Student: What surface does this minibinder cover on its target, the squalene cyclase C-terminal domain-containing protein from Gemmiger?

The target sequence is: MFYHAALLSGVLSSKTEDLFLDYYLSKPDGMFYIYDKPLNKPPIVFASRSASRYLAAIEVLSRYGRAKDKLAFVIDWLTANQDENGQWNFGEKAKDGIYFPLSDRWDKTARLADSTYRVSKVFSALSLSQPEDA

The starting binder is: MSFFKEFRDEFEEAFKNMSKENAGLFLFGFYADGFFDKEDIKELEEYVKGSPKLKGMVFAGIDDPNDSEEVKRVKKEMRKKEPEIFEALKKQ

Tutor: It covers helices and loops near the target's N-terminus, rich in leucines and aromatic rings. Every structure and effect we discuss comes from computation, with nothing measured in a lab. Each mutant is compared with the baseline, the best design up to that point.

Student: What does the binder replacement E82P do?

Tutor: The predicted effect is strongly negative. Binder Glu82 lies in a loop without lasting target contact, yet with proline no reliable binding arrangement emerges. Proline may restrict the backbone unfavorably.

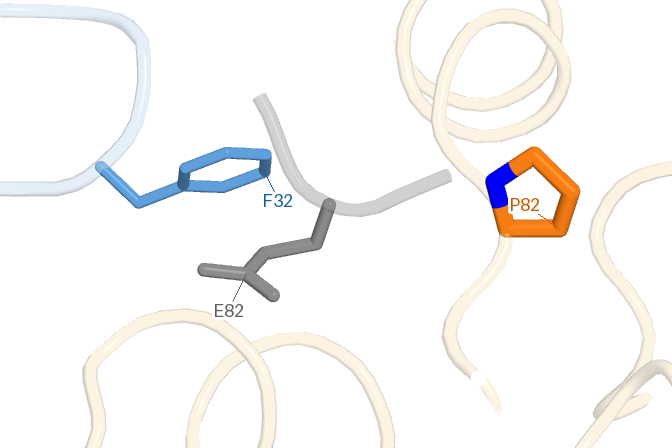
E82P near target Phe32, with the old side chain gray, the new one orange and target residues blue. Here and below, any dashes link polar atoms that lie close in one sampled model; the description keeps to bonds found in a majority of the models.

Student: And G29P, in the second helix?

Tutor: That mutant is a poorer predicted binder. The backbone of binder Gly29 hydrogen-bonds to target His4, and with proline the docking becomes uncertain. Proline probably distorts the helix that presents this bond.

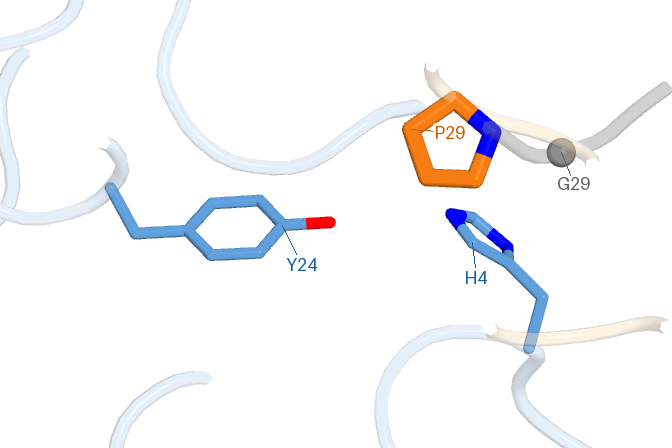
G29P with target His4 and Tyr24.

Student: What about E82F?

Tutor: It is a better predicted binder and becomes the baseline. Phe82 has no steady target contact here either, so the cause is unclear. Elsewhere, binder Phe7 gains packing against target Leu12 and binder Asp33 against target Lys27, while packing on target Thr16 by binder Glu10 and on target Ile98 by binder Arg73 disappears.

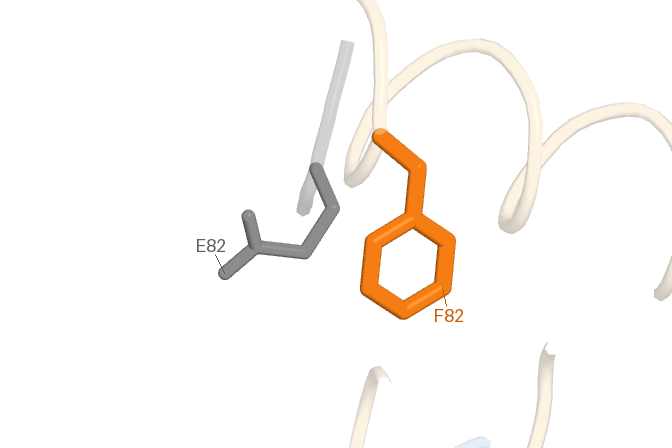
E82F, with no target residue near enough to draw.

Student: How does D33N/F35W fare?

Tutor: It is a much poorer predicted binder, with no dependable placement. Binder Asp33 hydrogen-bonds to target His4 and Tyr24 and forms a salt bridge with target Lys27, while the binder's loop residue Phe35 nestles against target Phe20, Tyr23 and Tyr24. Asparagine removes the charge and tryptophan adds bulk; either could be responsible.

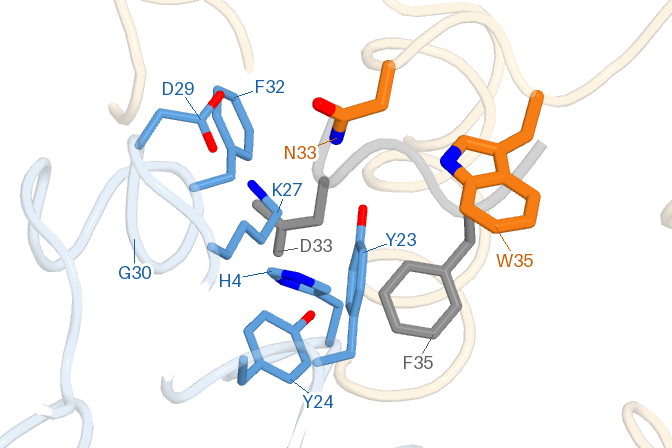
D33N/F35W with target His4, Tyr23, Tyr24, Lys27 and Phe32.

Student: And F3I/E10H, in the first helix?

Tutor: The predicted effect is negative, and the binder shifts. Its Phe3 rests on target Leu19 and Tyr23, whereas isoleucine meets target Thr16. Binder Glu10 touches target Val11 and Leu12 and hydrogen-bonds to Thr16, but histidine keeps only Val11. Both replacements may loosen this helix's hold.

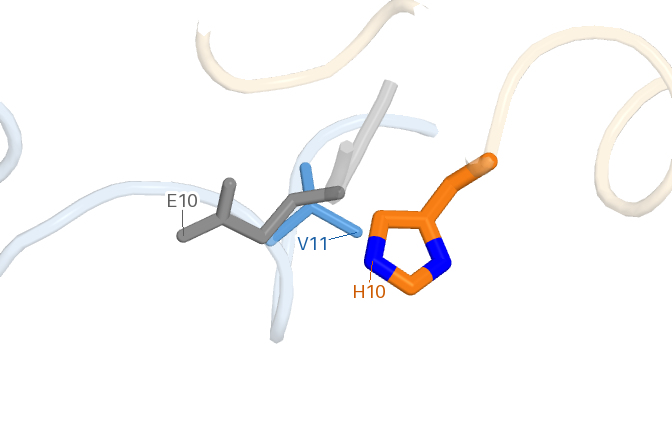
E10H with target Val11.

Student: What happens with F7H, on the same helix?

Tutor: This has a positive predicted effect and is carried forward. Binder Phe7 touches target Leu8, Leu12 and Thr16; histidine keeps just Thr16. However, binder Phe3 now reaches target Phe20, and binder Glu10 packs against Thr16 again. A smaller, polar ring may suit the threonine and let its neighbors settle.

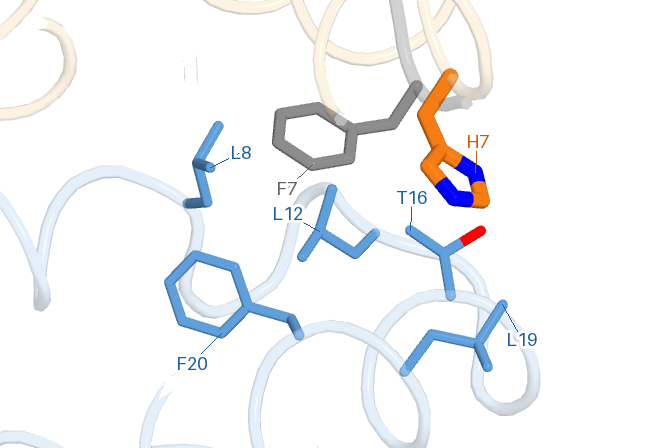
F7H with target Leu8, Leu12, Thr16, Leu19 and Phe20.

Student: What about F28L?

Tutor: The mutant is a far poorer predicted binder and cannot be placed with confidence. Binder Phe28, in the second helix, makes no consistent target contact, so its ring perhaps supports the binder's own fold.

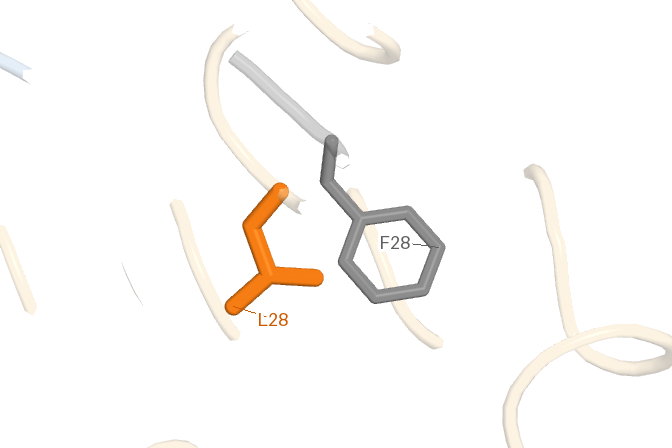
F28L, with no target residue within drawing range.

Student: And F35A?

Tutor: Its predicted effect is strongly negative. Of target Phe20, Tyr23 and Tyr24, alanine reaches only Tyr23. The binder shifts, its Met18 leaving target Leu7 and its Glu10 leaving target Leu12, although its His7 picks up target Leu19. The phenyl ring seems to anchor the binder in this aromatic patch.

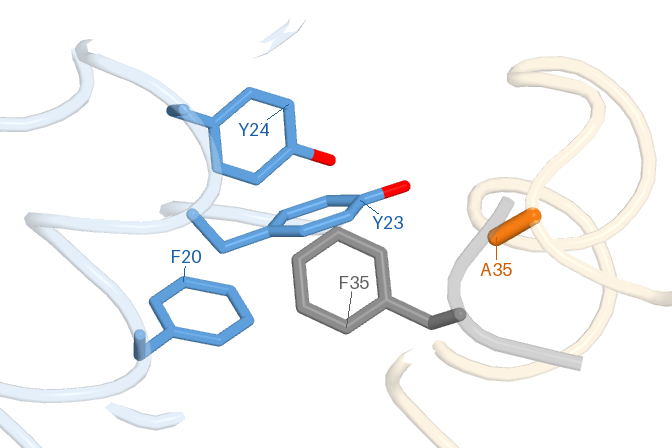
F35A with target Phe20, Tyr23 and Tyr24.

Student: What comes of M18Y/V74L?

Tutor: A much poorer predicted binder, without a convincing docked position. In the baseline, binder Met18 reaches from a loop to target Leu7, and binder Val74, in the fourth helix, touches target Tyr33. A rigid tyrosine may fit less easily than flexible methionine, but the pair doesn't isolate that.

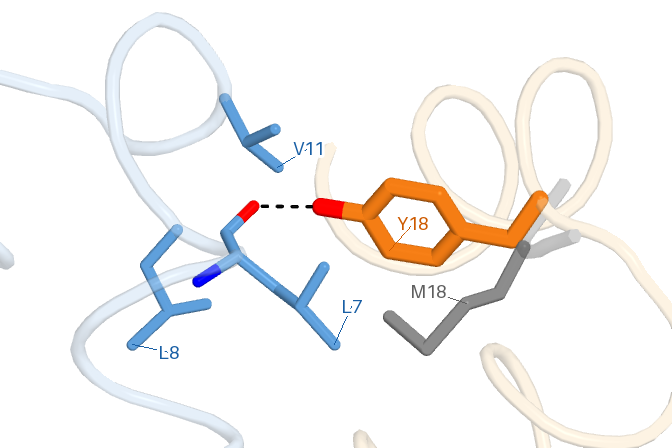
M18Y with target Leu7, Leu8 and Val11.

Student: How about G34L?

Tutor: The predicted effect is severely negative. Binder Gly34 makes a backbone hydrogen bond to target Tyr23, and with leucine the complex is no longer well defined. This loop may need a backbone shape that glycine adopts more easily.

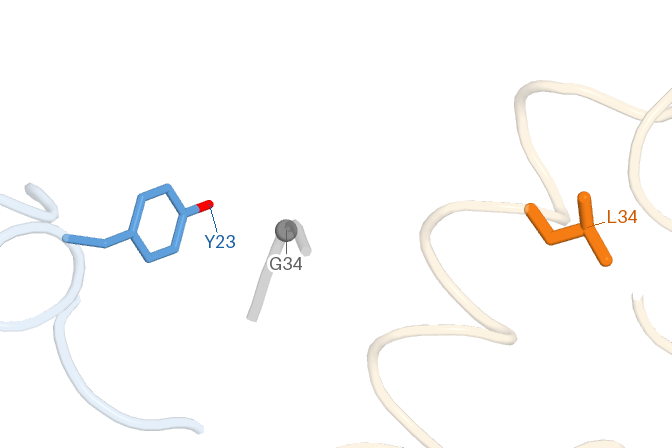
G34L with target Tyr23.

Student: And F35A/V71L together?

Tutor: They give a poorer predicted binder, docked differently. Binder Ala35 again keeps only target Tyr23, while position 71, in the binder's fourth helix, has no stable target contact before or after. The drop is smaller than with F35A alone, which these contacts don't explain.

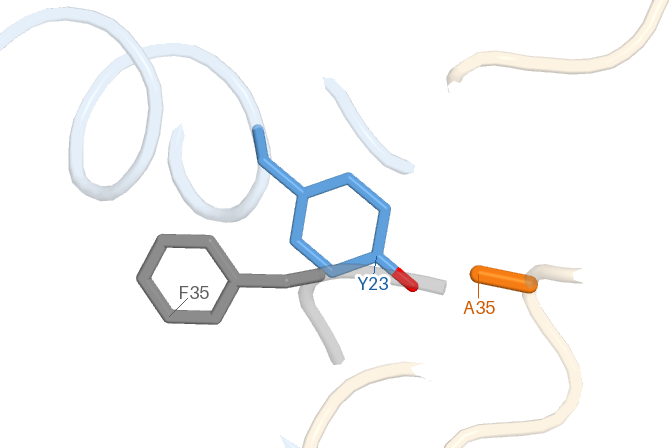
F35A with target Tyr23.

Student: What about M18Y/F35A?

Tutor: Here the predicted effect is strongly negative, and no trustworthy arrangement appears. The pair alters the side chains facing both target Leu7 and the aromatic patch, plausibly weakening separate footholds. F35A is already very costly alone, so tyrosine's share is unknown.

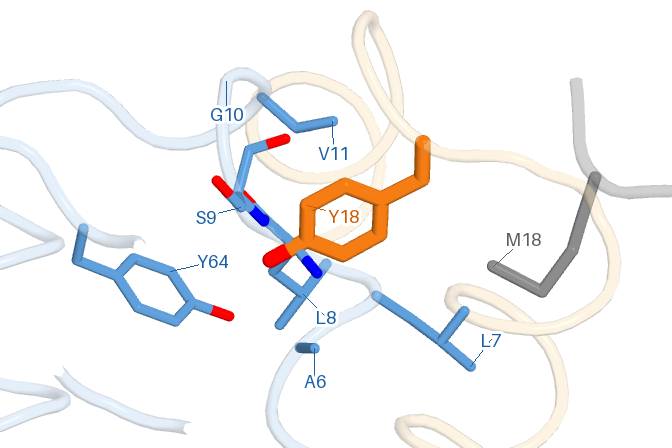
M18Y with nearby target residues including Leu7, Leu8, Val11 and Tyr64.

Student: How does F26I/F35W turn out?

Tutor: It is a poorer predicted binder. In the binder's second helix, Phe26 only grazes target Leu7 and Leu8, while isoleucine packs against both and target His4. Binder Trp35 keeps target Phe20 and Tyr23, hydrogen-bonding to the latter, but loses Tyr24. The binder shifts and its Gly29 loses the bond to target His4, so the new contacts may come at the expense of overall fit.

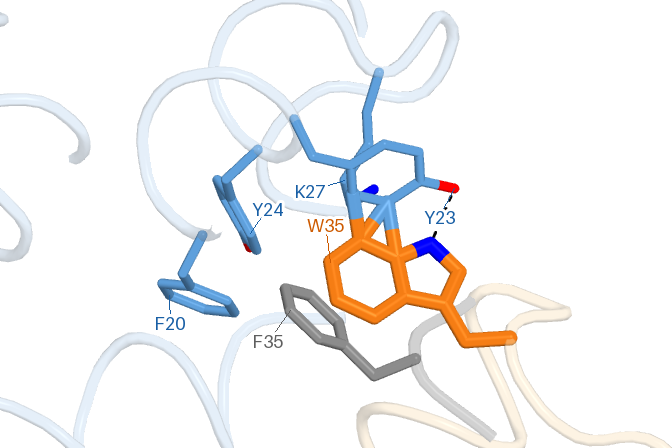
F35W with target Phe20, Tyr23, Tyr24 and Lys27.

Student: And F30H/F59L?

Tutor: The predicted effect is large and negative, leaving the binder's position unresolved. Its Phe30, in the second helix, lies against target His4, Ala5, Leu8 and Phe20, a mostly greasy site where polar histidine may fit badly. Binder Phe59 is a loop residue without steady target contact, though replacing it could also contribute.

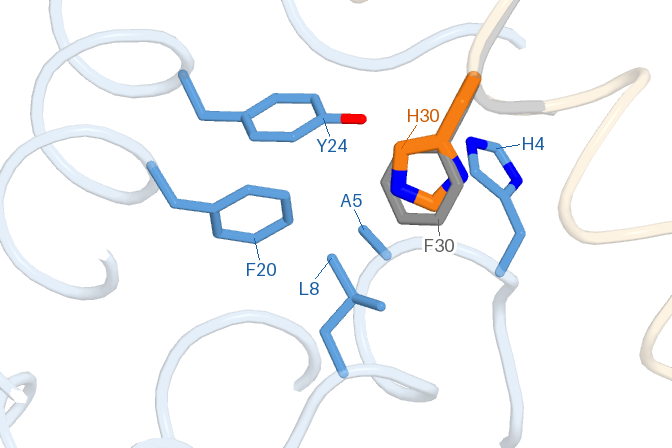
F30H with target His4, Ala5, Leu8, Phe20 and Tyr24.

Student: What does G29L/F30I do?

Tutor: It makes a far poorer predicted binder, with no reliable docking. Leucine may crowd the approach of binder Gly29 to target His4, and isoleucine may not fill the site that binder Phe30 occupies. Their effects can't be separated.

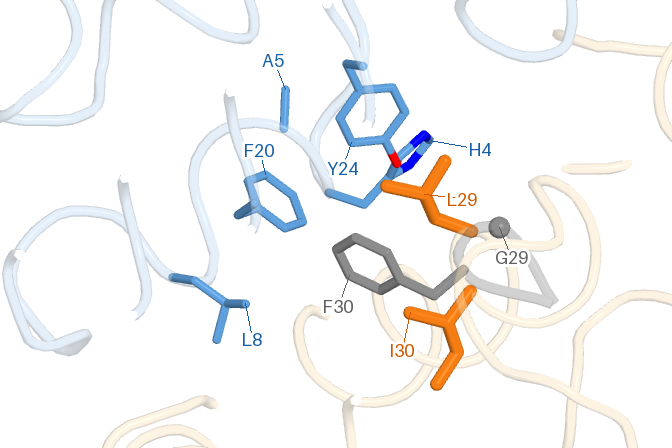
G29L/F30I with target His4, Ala5, Leu8, Phe20 and Tyr24.

Student: What about E12L/K38L?

Tutor: The predicted effect is positive, so both join the baseline. These positions, in the binder's first and third helices, have no persistent target contact before or after, and binder Leu25 loses its packing on target His4. Contacts don't explain the gain; leucines might stabilize the helices.

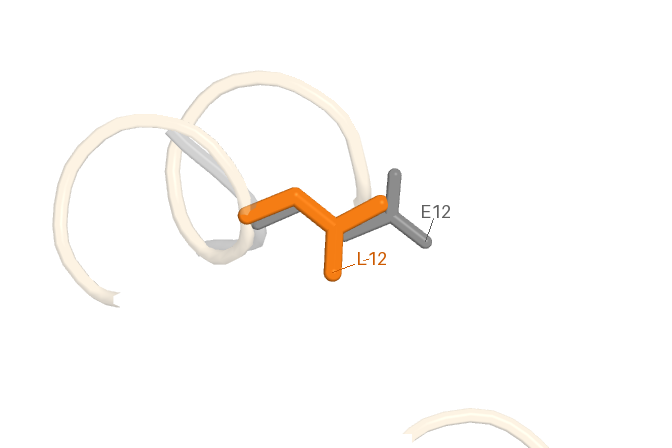
E12L, with no target residue close enough to show.

Student: And F35H?

Tutor: That is a much poorer predicted binder, whose placement is uncertain. Histidine keeps a ring but is smaller and more polar, suggesting that target Phe20, Tyr23 and Tyr24 favor phenylalanine's hydrophobic face.

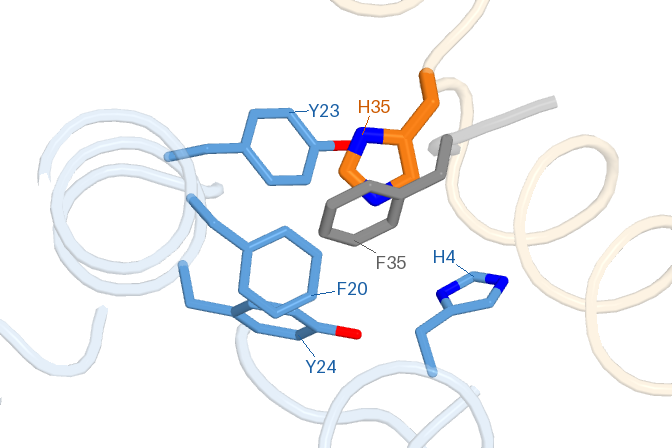
F35H with target His4, Phe20, Tyr23 and Tyr24.

Student: How does G24L/V74L fare?

Tutor: This mutant is a better predicted binder, and both replacements stay. Binder position 74 trades target Tyr33 for Phe2, while position 24, in the second helix, still has no steady target contact. Binder Met78 also gains target Phe2, and binder Glu13 gains target Val11. Meanwhile binder Asn22 leaves Phe2, and binder Gly34 loses its bond to target Tyr23. Hydrophobic packing around Phe2 or a firmer second helix could help, but neither replacement can be credited alone.

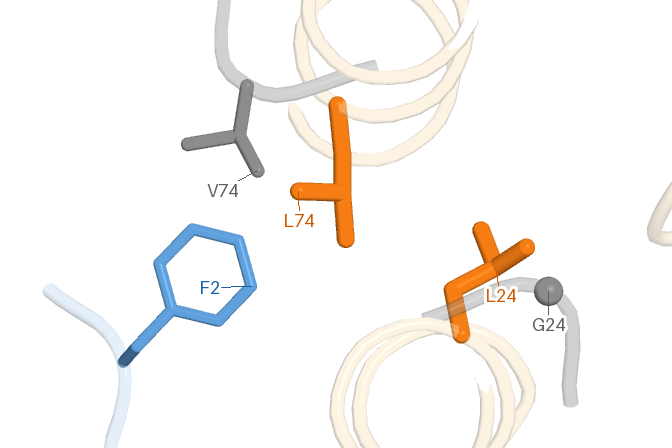
G24L/V74L with target Phe2.

Student: Which design is best overall?

Tutor: The one carrying F7H/E12L/G24L/K38L/V74L/E82F. It is a far better predicted binder than the start, with a confidently modelled interface in which its Phe82 now touches target Phe32 and its His7 hydrogen-bonds to target Thr16.

Its sequence is: MSFFKEHRDEFLEAFKNMSKENALLFLFGFYADGFFDLEDIKELEEYVKGSPKLKGMVFAGIDDPNDSEEVKRLKKEMRKKFPEIFEALKKQ

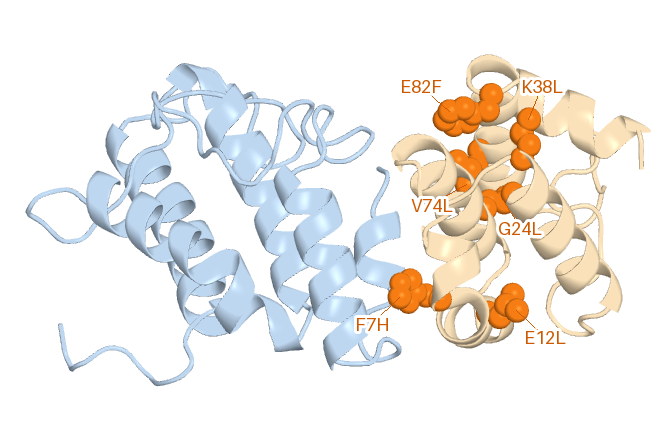
The whole final complex, with the target pale blue, the binder pale orange and side chains that differ from the start as orange spheres.

Student: So what does this target want from a binder?

Tutor: The predictions favor a hydrophobic center with polar partners around it. The clearest case is binder Phe35 against target Phe20, Tyr23 and Tyr24, where alanine and histidine each do much worse. They also favor keeping binder Phe30 by target Leu8, Asp33 by target Lys27, and Phe3 and Glu10 by target Thr16, though that evidence comes from paired replacements. Histidine suits binder position 7, and the best model sets hydrophobic side chains at binder positions 74 and 78 against target Phe2, and at 82 against target Phe32.

They favor retaining the binder's Gly29 and Gly34, avoiding proline at 29 and 82, and treating tyrosine at 18 and tryptophan at 35 with caution. Binder Phe28 is worth keeping too: a residue can matter greatly to predicted binding without steadily touching the target.